# Substitutions in a minibinder against Spiroplasma dUTP diphosphatase

The target was dUTP diphosphatase from Spiroplasma.

Target sequence: MLEKDQLLYLSKKQEELDSYIMNSQNLTLNDEIDNMKLVALLVELSEFINECRAFKFWSKKPPSDKSVILEEFVDGLHFIISIGNDIMYNFSNFEYKNNNNKDLNEWSIEVYNMVMNFYNFKSHKNYQIMFNSFLNCLRILNYTTEDVLDSYNLKNATNFKRQDNNY

Starting binder sequence: YAEQIIEILEYIMERVKGDKAIYDLAEQTYNIMVEGAKKGRIPYKEAQKLFKLLRRILRKVKDKDVRKALKEVFELLQKVLDEQEAADN

Predicted structure:
Amino acid sequence: MLEKDQLLYLSKKQEELDSYIMNSQNLTLNDEIDNMKLVALLVELSEFINECRAFKFWSKKPPSDKSVILEEFVDGLHFIISIGNDIMYNFSNFEYKNNNNKDLNEWSIEVYNMVMNFYNFKSHKNYQIMFNSFLNCLRILNYTTEDVLDSYNLKNATNFKRQDNNY
Amino acid sequence: YAEQIIEILEYIMERVKGDKAIYDLAEQTYNIMVEGAKKGRIPYKEAQKLFKLLRRILRKVKDKDVRKALKEVFELLQKVLDEQEAADN
Repeated sequence: MLEKDQLLYLSKKQEELDSYIMNSQNLTLNDEIDNMKLVALLVELSEFINECRAFKFWSKKPPSDKSVILEEFVDGLHFIISIGNDIMYNFSNFEYKNNNNKDLNEWSIEVYNMVMNFYNFKSHKNYQIMFNSFLNCLRILNYTTEDVLDSYNLKNATNFKRQDNNY
Repeated sequence: YAEQIIEILEYIMERVKGDKAIYDLAEQTYNIMVEGAKKGRIPYKEAQKLFKLLRRILRKVKDKDVRKALKEVFELLQKVLDEQEAADN
């Protein structure tokens, strides 16, 4: 799973992107932006779940390609790291724990619940629980930390290019 | 840990006394912590309010020294609540 140095790297890279976006849009953090980030996280989680297709009991179509699924996961990772930075979460304190979800459907229900728990009580503990839940799908999908970091760096570069083009 | 938080909040209050909005938030945080230390426990709803108050202060403060002090308060507060939970078990 992601190690402390890798988490600190992600936190730093996300802070750079977030500062760039906020300055480019002349924005400061407020309650509305906090809510927008949580809604964005929920949307990206749902897009990830949709590409995994595990809930579509009526369809025989296989999951999307790994690169597509990983891209949607990383979109969620950008927002969940950003949220942690906004509350000064110390990623060196993070301890990954296997939450024993058996499949992606159990995982999906759990992660939605943990996002709502964090919304209701925005403590460092509830953030850590939410982030841990989010990462547990990597165990179920058998995705490596290298897969995640490579996809994150590619997406991060793309996000800077979009902001440079005023979008 | 509660005593450390109280000392840091006194520092913050002194540094922000020129800004009534920030000072009032810091004073509310201080009062909750003092009452919690006095009773030896912070109720769940007061703990939620503490994190909310700290976030509001963080949004308003630009001073790097005050922001660093706030980061320490966030971490210490979680430690207080972790100790409180462990004692309950």

Every structure and binding outcome described here was computed rather than measured.

## 1. F74M

With F74M, in binder helix 4, predicted binding suffered. Neither the starting design nor this variant could be placed reliably on the target, so no contact explained the cost of exchanging an aromatic ring for a flexible chain. Phe74 was kept.

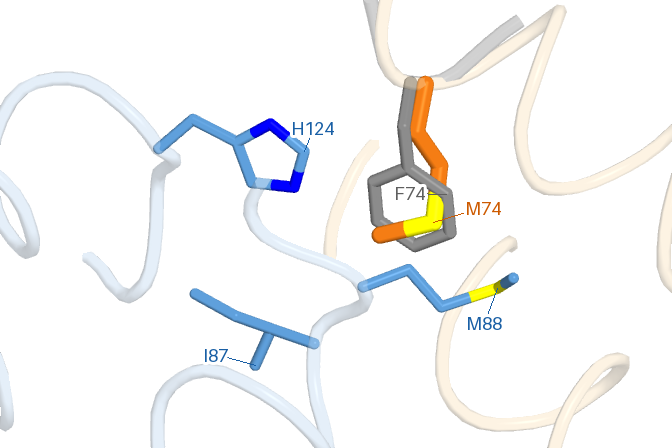
F74M is shown near target Ile87, Met88 and His124, with the old side chain gray, the new one orange and target residues blue. Each close-up shows one of several predicted models, with close polar atoms joined by dashes; the discussion ignores those that don't recur across predictions.

## 2. E75L

The E75L mutant was expected to bind less avidly than the starting design. The substitution made an acidic position in helix 4 hydrophobic, but the binding mode remained uncertain and offered no explanation. Glu75 was kept.

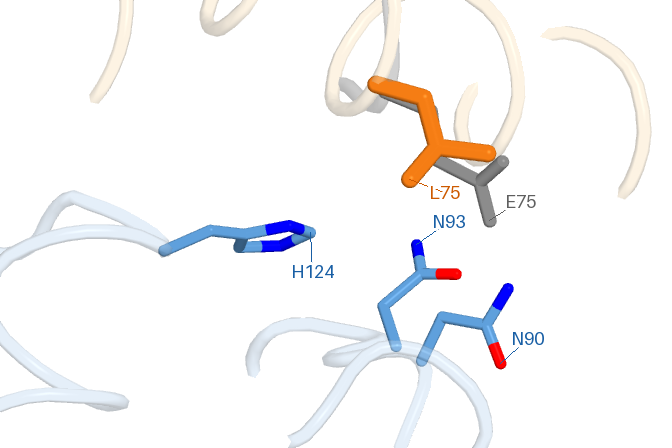
E75L is shown near target Asn90, Asn93 and His124.

## 3. F51Y and R59T

With F51Y and R59T, both in helix 3, the modelled binder held the target about as firmly as before. Adding a ring hydroxyl and removing a positive charge still left it without a dependable position on the target. Neither substitution was retained.

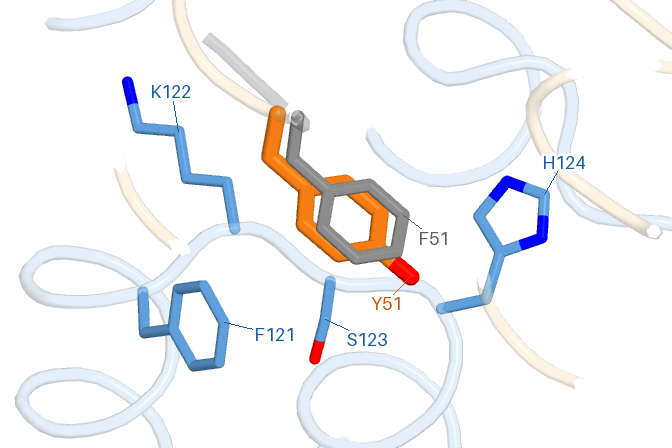
F51Y is shown near target Phe121, Lys122, Ser123 and His124.

## 4. F51W

For F51W, predicted binding improved greatly. The binder now adopted a well-defined position, with Trp51 of helix 3 lying against the target's Phe121, Lys122 and Ser123 in a loop and His124 in the adjoining helix. The broad indole ring probably covered this stretch more fully than phenylalanine could. This became the best design so far.

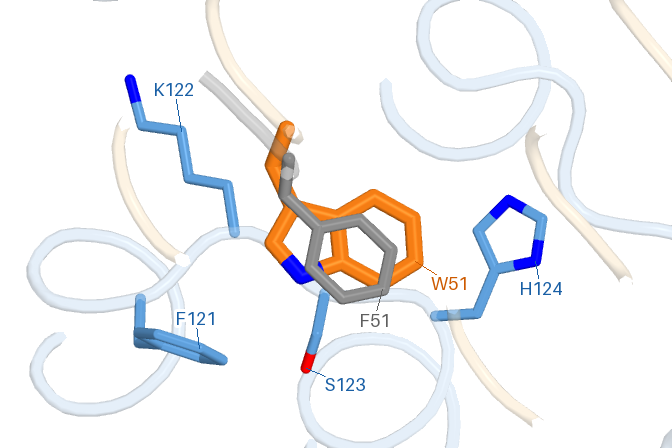
F51W is shown with target Phe121, Lys122, Ser123 and His124.

## 5. R55I

The R55I mutant was predicted to bind less avidly than the best design so far. Arg55, in helix 3, had formed a salt bridge with target Asp34 and rested against target Ile87 and Lys122, despite sharing the lysine's charge. Isoleucine retained only the Ile87 contact. Here the lost interactions apparently outweighed any relief from repulsion, and Arg55 stayed.

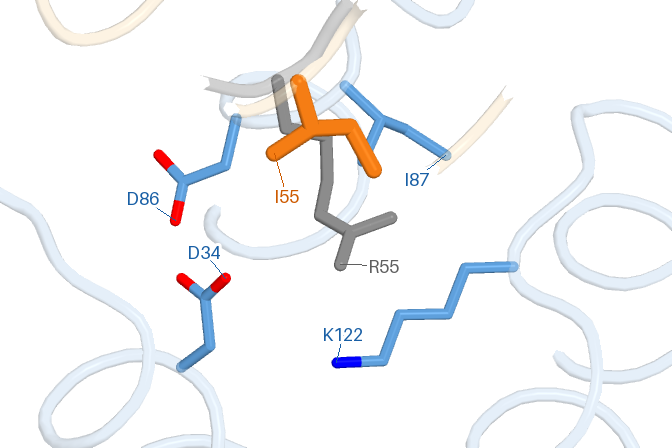
R55I is shown with target Asp34, Asp86, Ile87 and Lys122.

## 6. R67M and E75K

With R67M and E75K, both in helix 4, the binder held the target less firmly in the prediction. Met67 only grazed target Met88, as arginine had. Glu75 had hydrogen-bonded to target Asn90, whereas Lys75 found no lasting partner. That loss was the likelier cause, although the substitutions were not separated. Both were discarded.

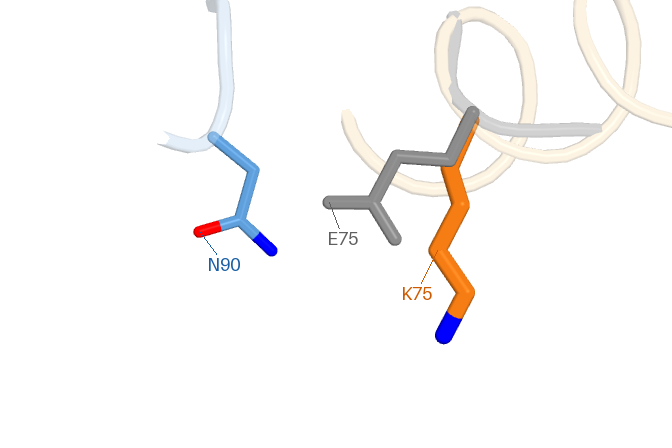
E75K is shown with target Asn90.

## 7. W51F and R55I

For W51F with R55I, computed binding suffered badly. Phe51 still met target Phe121, Lys122 and Ser123 but no longer reached His124. Ile55 touched target Ile87 and Lys122, without the salt bridge to Asp34.

Elsewhere, binder Phe74 lost target Ile87 and Met88, and binder Gln78 lost its hydrogen bond to the target's His124 backbone. New contacts from binder Leu58 to target Ile87 and binder Arg59 to target Asp31 did not compensate. Since R55I alone had cost less, the smaller ring probably deepened the loss. The pair was dropped.

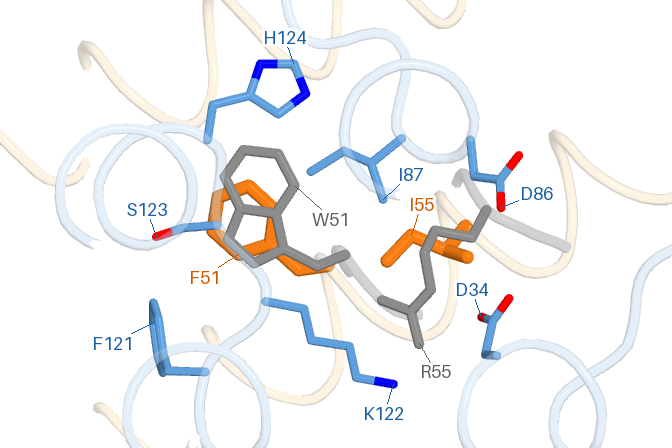
W51F and R55I are shown with target Asp34, Asp86, Ile87 and Phe121 through His124.

## 8. R55I and R59H

The R55I/R59H mutant was expected to bind about as avidly as the best design so far. Arg59, in helix 3, had formed salt bridges with target Asp31 and Asp34. His59 gave these up but kept contact with target Leu29 and Asn30, and both rested against and hydrogen-bonded to Asp34. Ile55 met target Ile87 and Lys122, while binder Arg67 settled against target Met88 and binder Phe74 lost Ile87.

Histidine seemed to offset the cost of R55I, perhaps by keeping Asp34 engaged. With no net gain, the pair was not adopted.

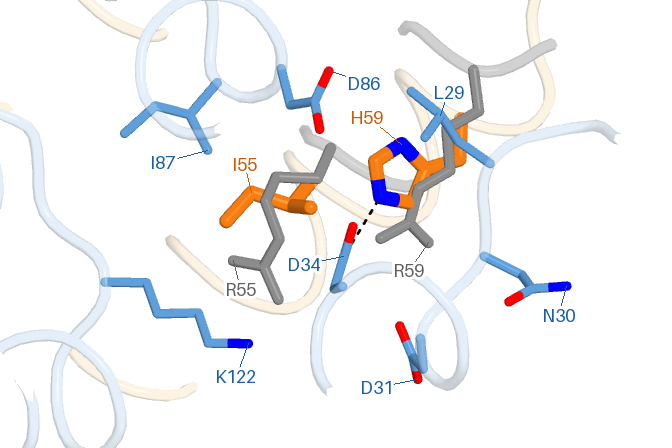
R59H and R55I are shown with target Leu29, Asn30, Asp31, Asp34, Asp86, Ile87 and Lys122.

## 9. W51H and L70R

With W51H and L70R, the modelled binder held the target far less firmly and could no longer be placed reliably. Histidine offered a smaller, more polar ring where Trp51 had covered target Phe121 through His124. In helix 4, arginine introduced a charge where Leu70 had brushed target Met88. Either could have been responsible, and neither was kept.

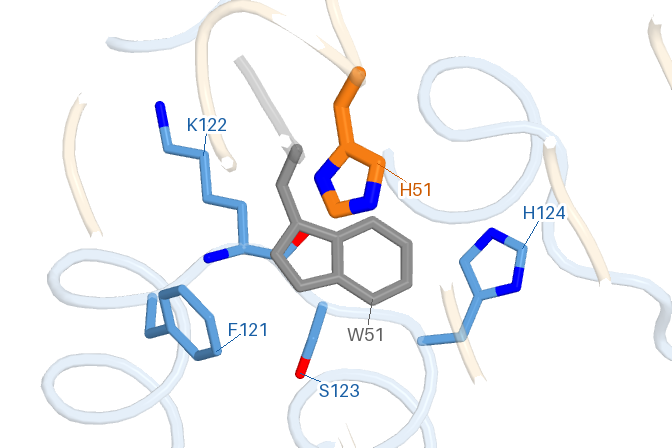
W51H is shown with target Phe121, Lys122, Ser123 and His124.

## 10. R55P and L81F

For R55P with L81F, predicted binding fell sharply and the binding mode became uncertain. Proline could not replace Arg55's salt bridge to target Asp34 and, lacking a backbone amide hydrogen, may have distorted helix 3. Leu81, in helix 4, had only skimmed target Phe121, and the effect of enlarging it could not be isolated. Both substitutions were rejected.

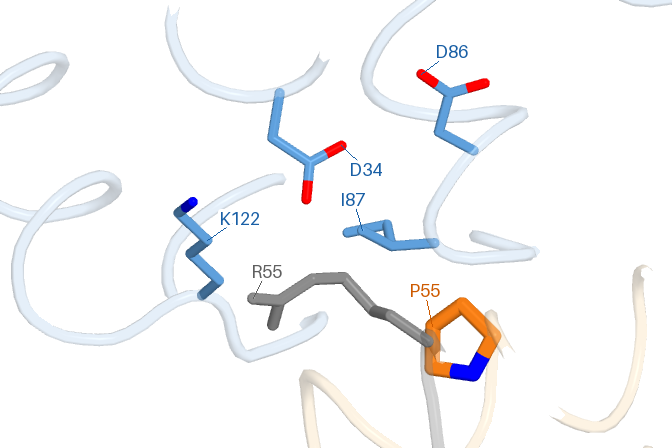
R55P is shown with target Asp34, Asp86, Ile87 and Lys122.

## 11. Q48W and E75F

The Q48W/E75F mutant was predicted to bind far less avidly than the best design so far. No reliable binding mode remained. Gln48, in helix 3, had hydrogen-bonded to the backbone of target Asn120 and leaned against Phe121, while binder Glu75 had bonded to target Asn90. Bulky aromatic groups plausibly disrupted these polar attachments, though their separate effects were unknown. Neither was carried forward.

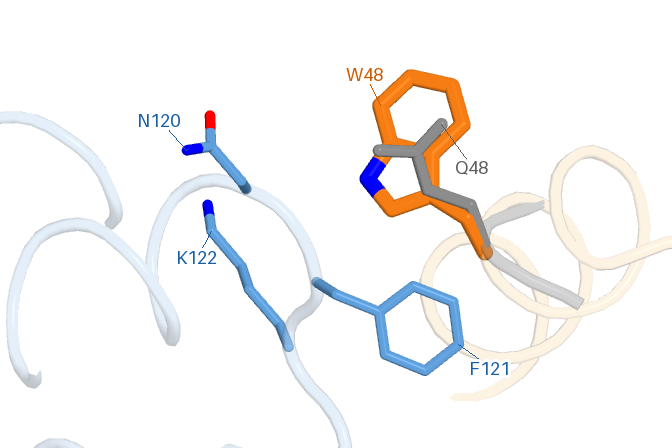
Q48W is shown with target Asn120, Phe121 and Lys122, with the variant laid onto the earlier design's pose.

## 12. K17L

With K17L, the binder was expected to hold the target about as firmly as before. Neither lysine nor leucine at this binder loop position made persistent contact with the target, which probably explained the indifference to charge. Lys17 stayed.

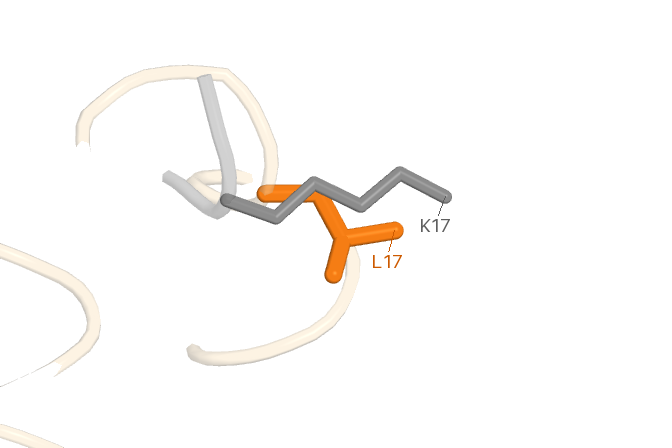
K17L is shown, with no target residue close enough to be drawn.

## 13. E46N and L58A

For E46N with L58A, both in helix 3, computed binding improved. Position 46 had no stable target contact before or after, and Ala58 touched target Met88 as leucine had. Binder Arg67 and Leu70 now also lay against Met88, and binder Arg59 gained packing against target Asp31. The smaller residue at 58 may have let its neighbors settle closer, but a contribution from E46N could not be excluded. Both were carried into the new best design so far.

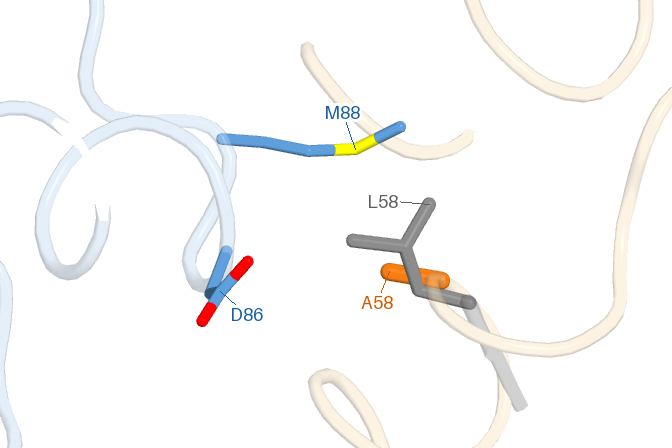
L58A is shown with target Asp86 and Met88.

## 14. R55I and R59H

The R55I/R59H mutant, now carrying Asn46 and Ala58, was expected to bind more avidly than the best design so far. Ile55 kept the contacts with target Ile87 and Lys122 while removing the positive charge beside that lysine. His59 touched target Leu29, Asn30 and Asp34, with a hydrogen bond to Asp34. Both arginines' salt bridges disappeared, as did packing of position 59 against target Asp31 and of binder Lys71 against target Asn90.

The new side chains made the same contacts as in design 8, so these did not explain the different outcome. The benefit apparently depended on the substitutions from design 13. This became the best design so far.

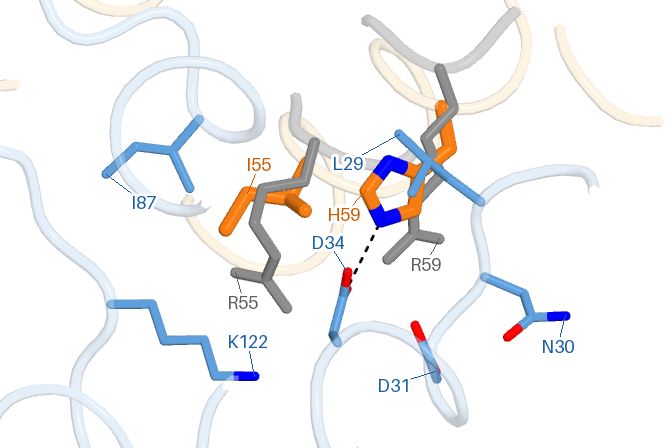
R59H and R55I are shown with target Leu29, Asn30, Asp31, Asp34, Ile87 and Lys122.

## 15. A47M and L70A

With A47M and L70A, the modelled binder held the target less firmly. Position 47, in helix 3, still touched target Phe121 and position 70 still touched target Met88, but binder His59 lost its packing against target Asp34. Crowding by methionine or thinner coverage by alanine may have shifted the binder, though the contacts did not distinguish these possibilities. Both were discarded.

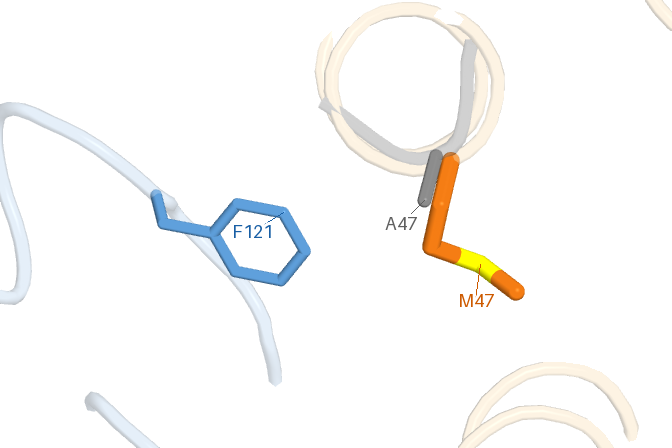
A47M is shown with target Phe121.

## 16. W51Q

For W51Q, predicted binding suffered. Gln51 retained target Phe121, Lys122 and Ser123 but, like phenylalanine in design 7, missed His124. A new contact between binder Leu81 and target Phe121 did not make up the difference. This again suggested that the indole's size and reach mattered, and Trp51 was kept.

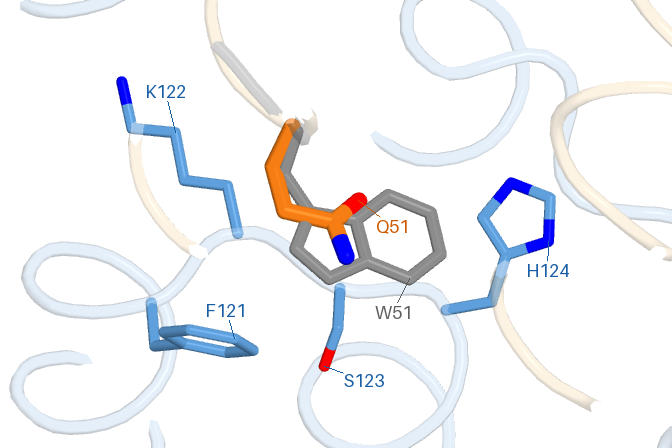
W51Q is shown with target Phe121, Lys122, Ser123 and His124.

## The final design and what the predictions favored

Design 14 was the best overall, combining E46N, F51W, R55I, L58A and R59H. It had a confidently modelled interface and far better predicted binding than the starting design.

Final binder sequence: YAEQIIEILEYIMERVKGDKAIYDLAEQTYNIMVEGAKKGRIPYKNAQKLWKLLIRIAHKVKDKDVRKALKEVFELLQKVLDEQEAADN

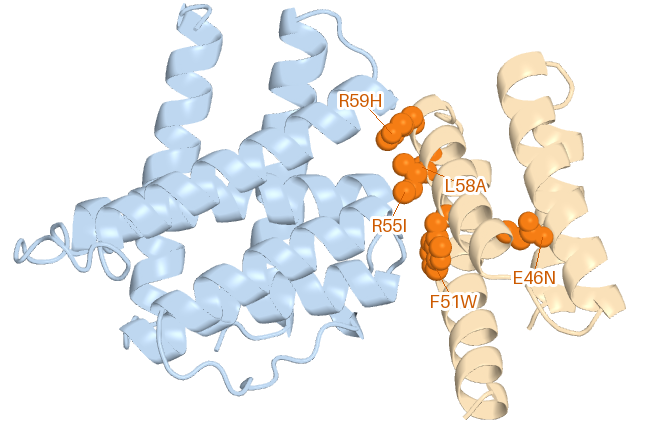
The whole final complex is shown with the target pale blue, the binder pale orange and side chains that differ from the start as orange spheres.

The predictions favored an interface built on binder helices 3 and 4, most clearly with tryptophan at position 51 spanning target Phe121 through His124. Binder Tyr44, Ala47 and Gln48 also gathered around Phe121. Target Ile87 and Met88 were met by nonpolar binder residues Ile55, Ala58, Leu70 and Phe74, along with the long side chains of Arg67 and Lys71. Isoleucine at 55 was favored only together with His59, which engaged target Asp34, and only once Asn46 and Ala58 were present.

Polar side chains completed the modelled interface. Binder Gln48 hydrogen-bonded to the backbone of target Asn120, Glu75 to target Asn90, and Gln78 to the backbone of target His124 and Lys125. Binder Arg56 and Glu85 formed salt bridges with target Asp31 and Lys125, respectively, although neither was varied.

The predictions argued against smaller residues at binder position 51 and against removing Arg55 without another partner for target Asp34. With less certainty, because the evidence came from paired substitutions or uncertain binding modes, they also disfavored proline within helix 3, added bulk at 47 or 48, and replacement of Leu70, Phe74 or Glu75.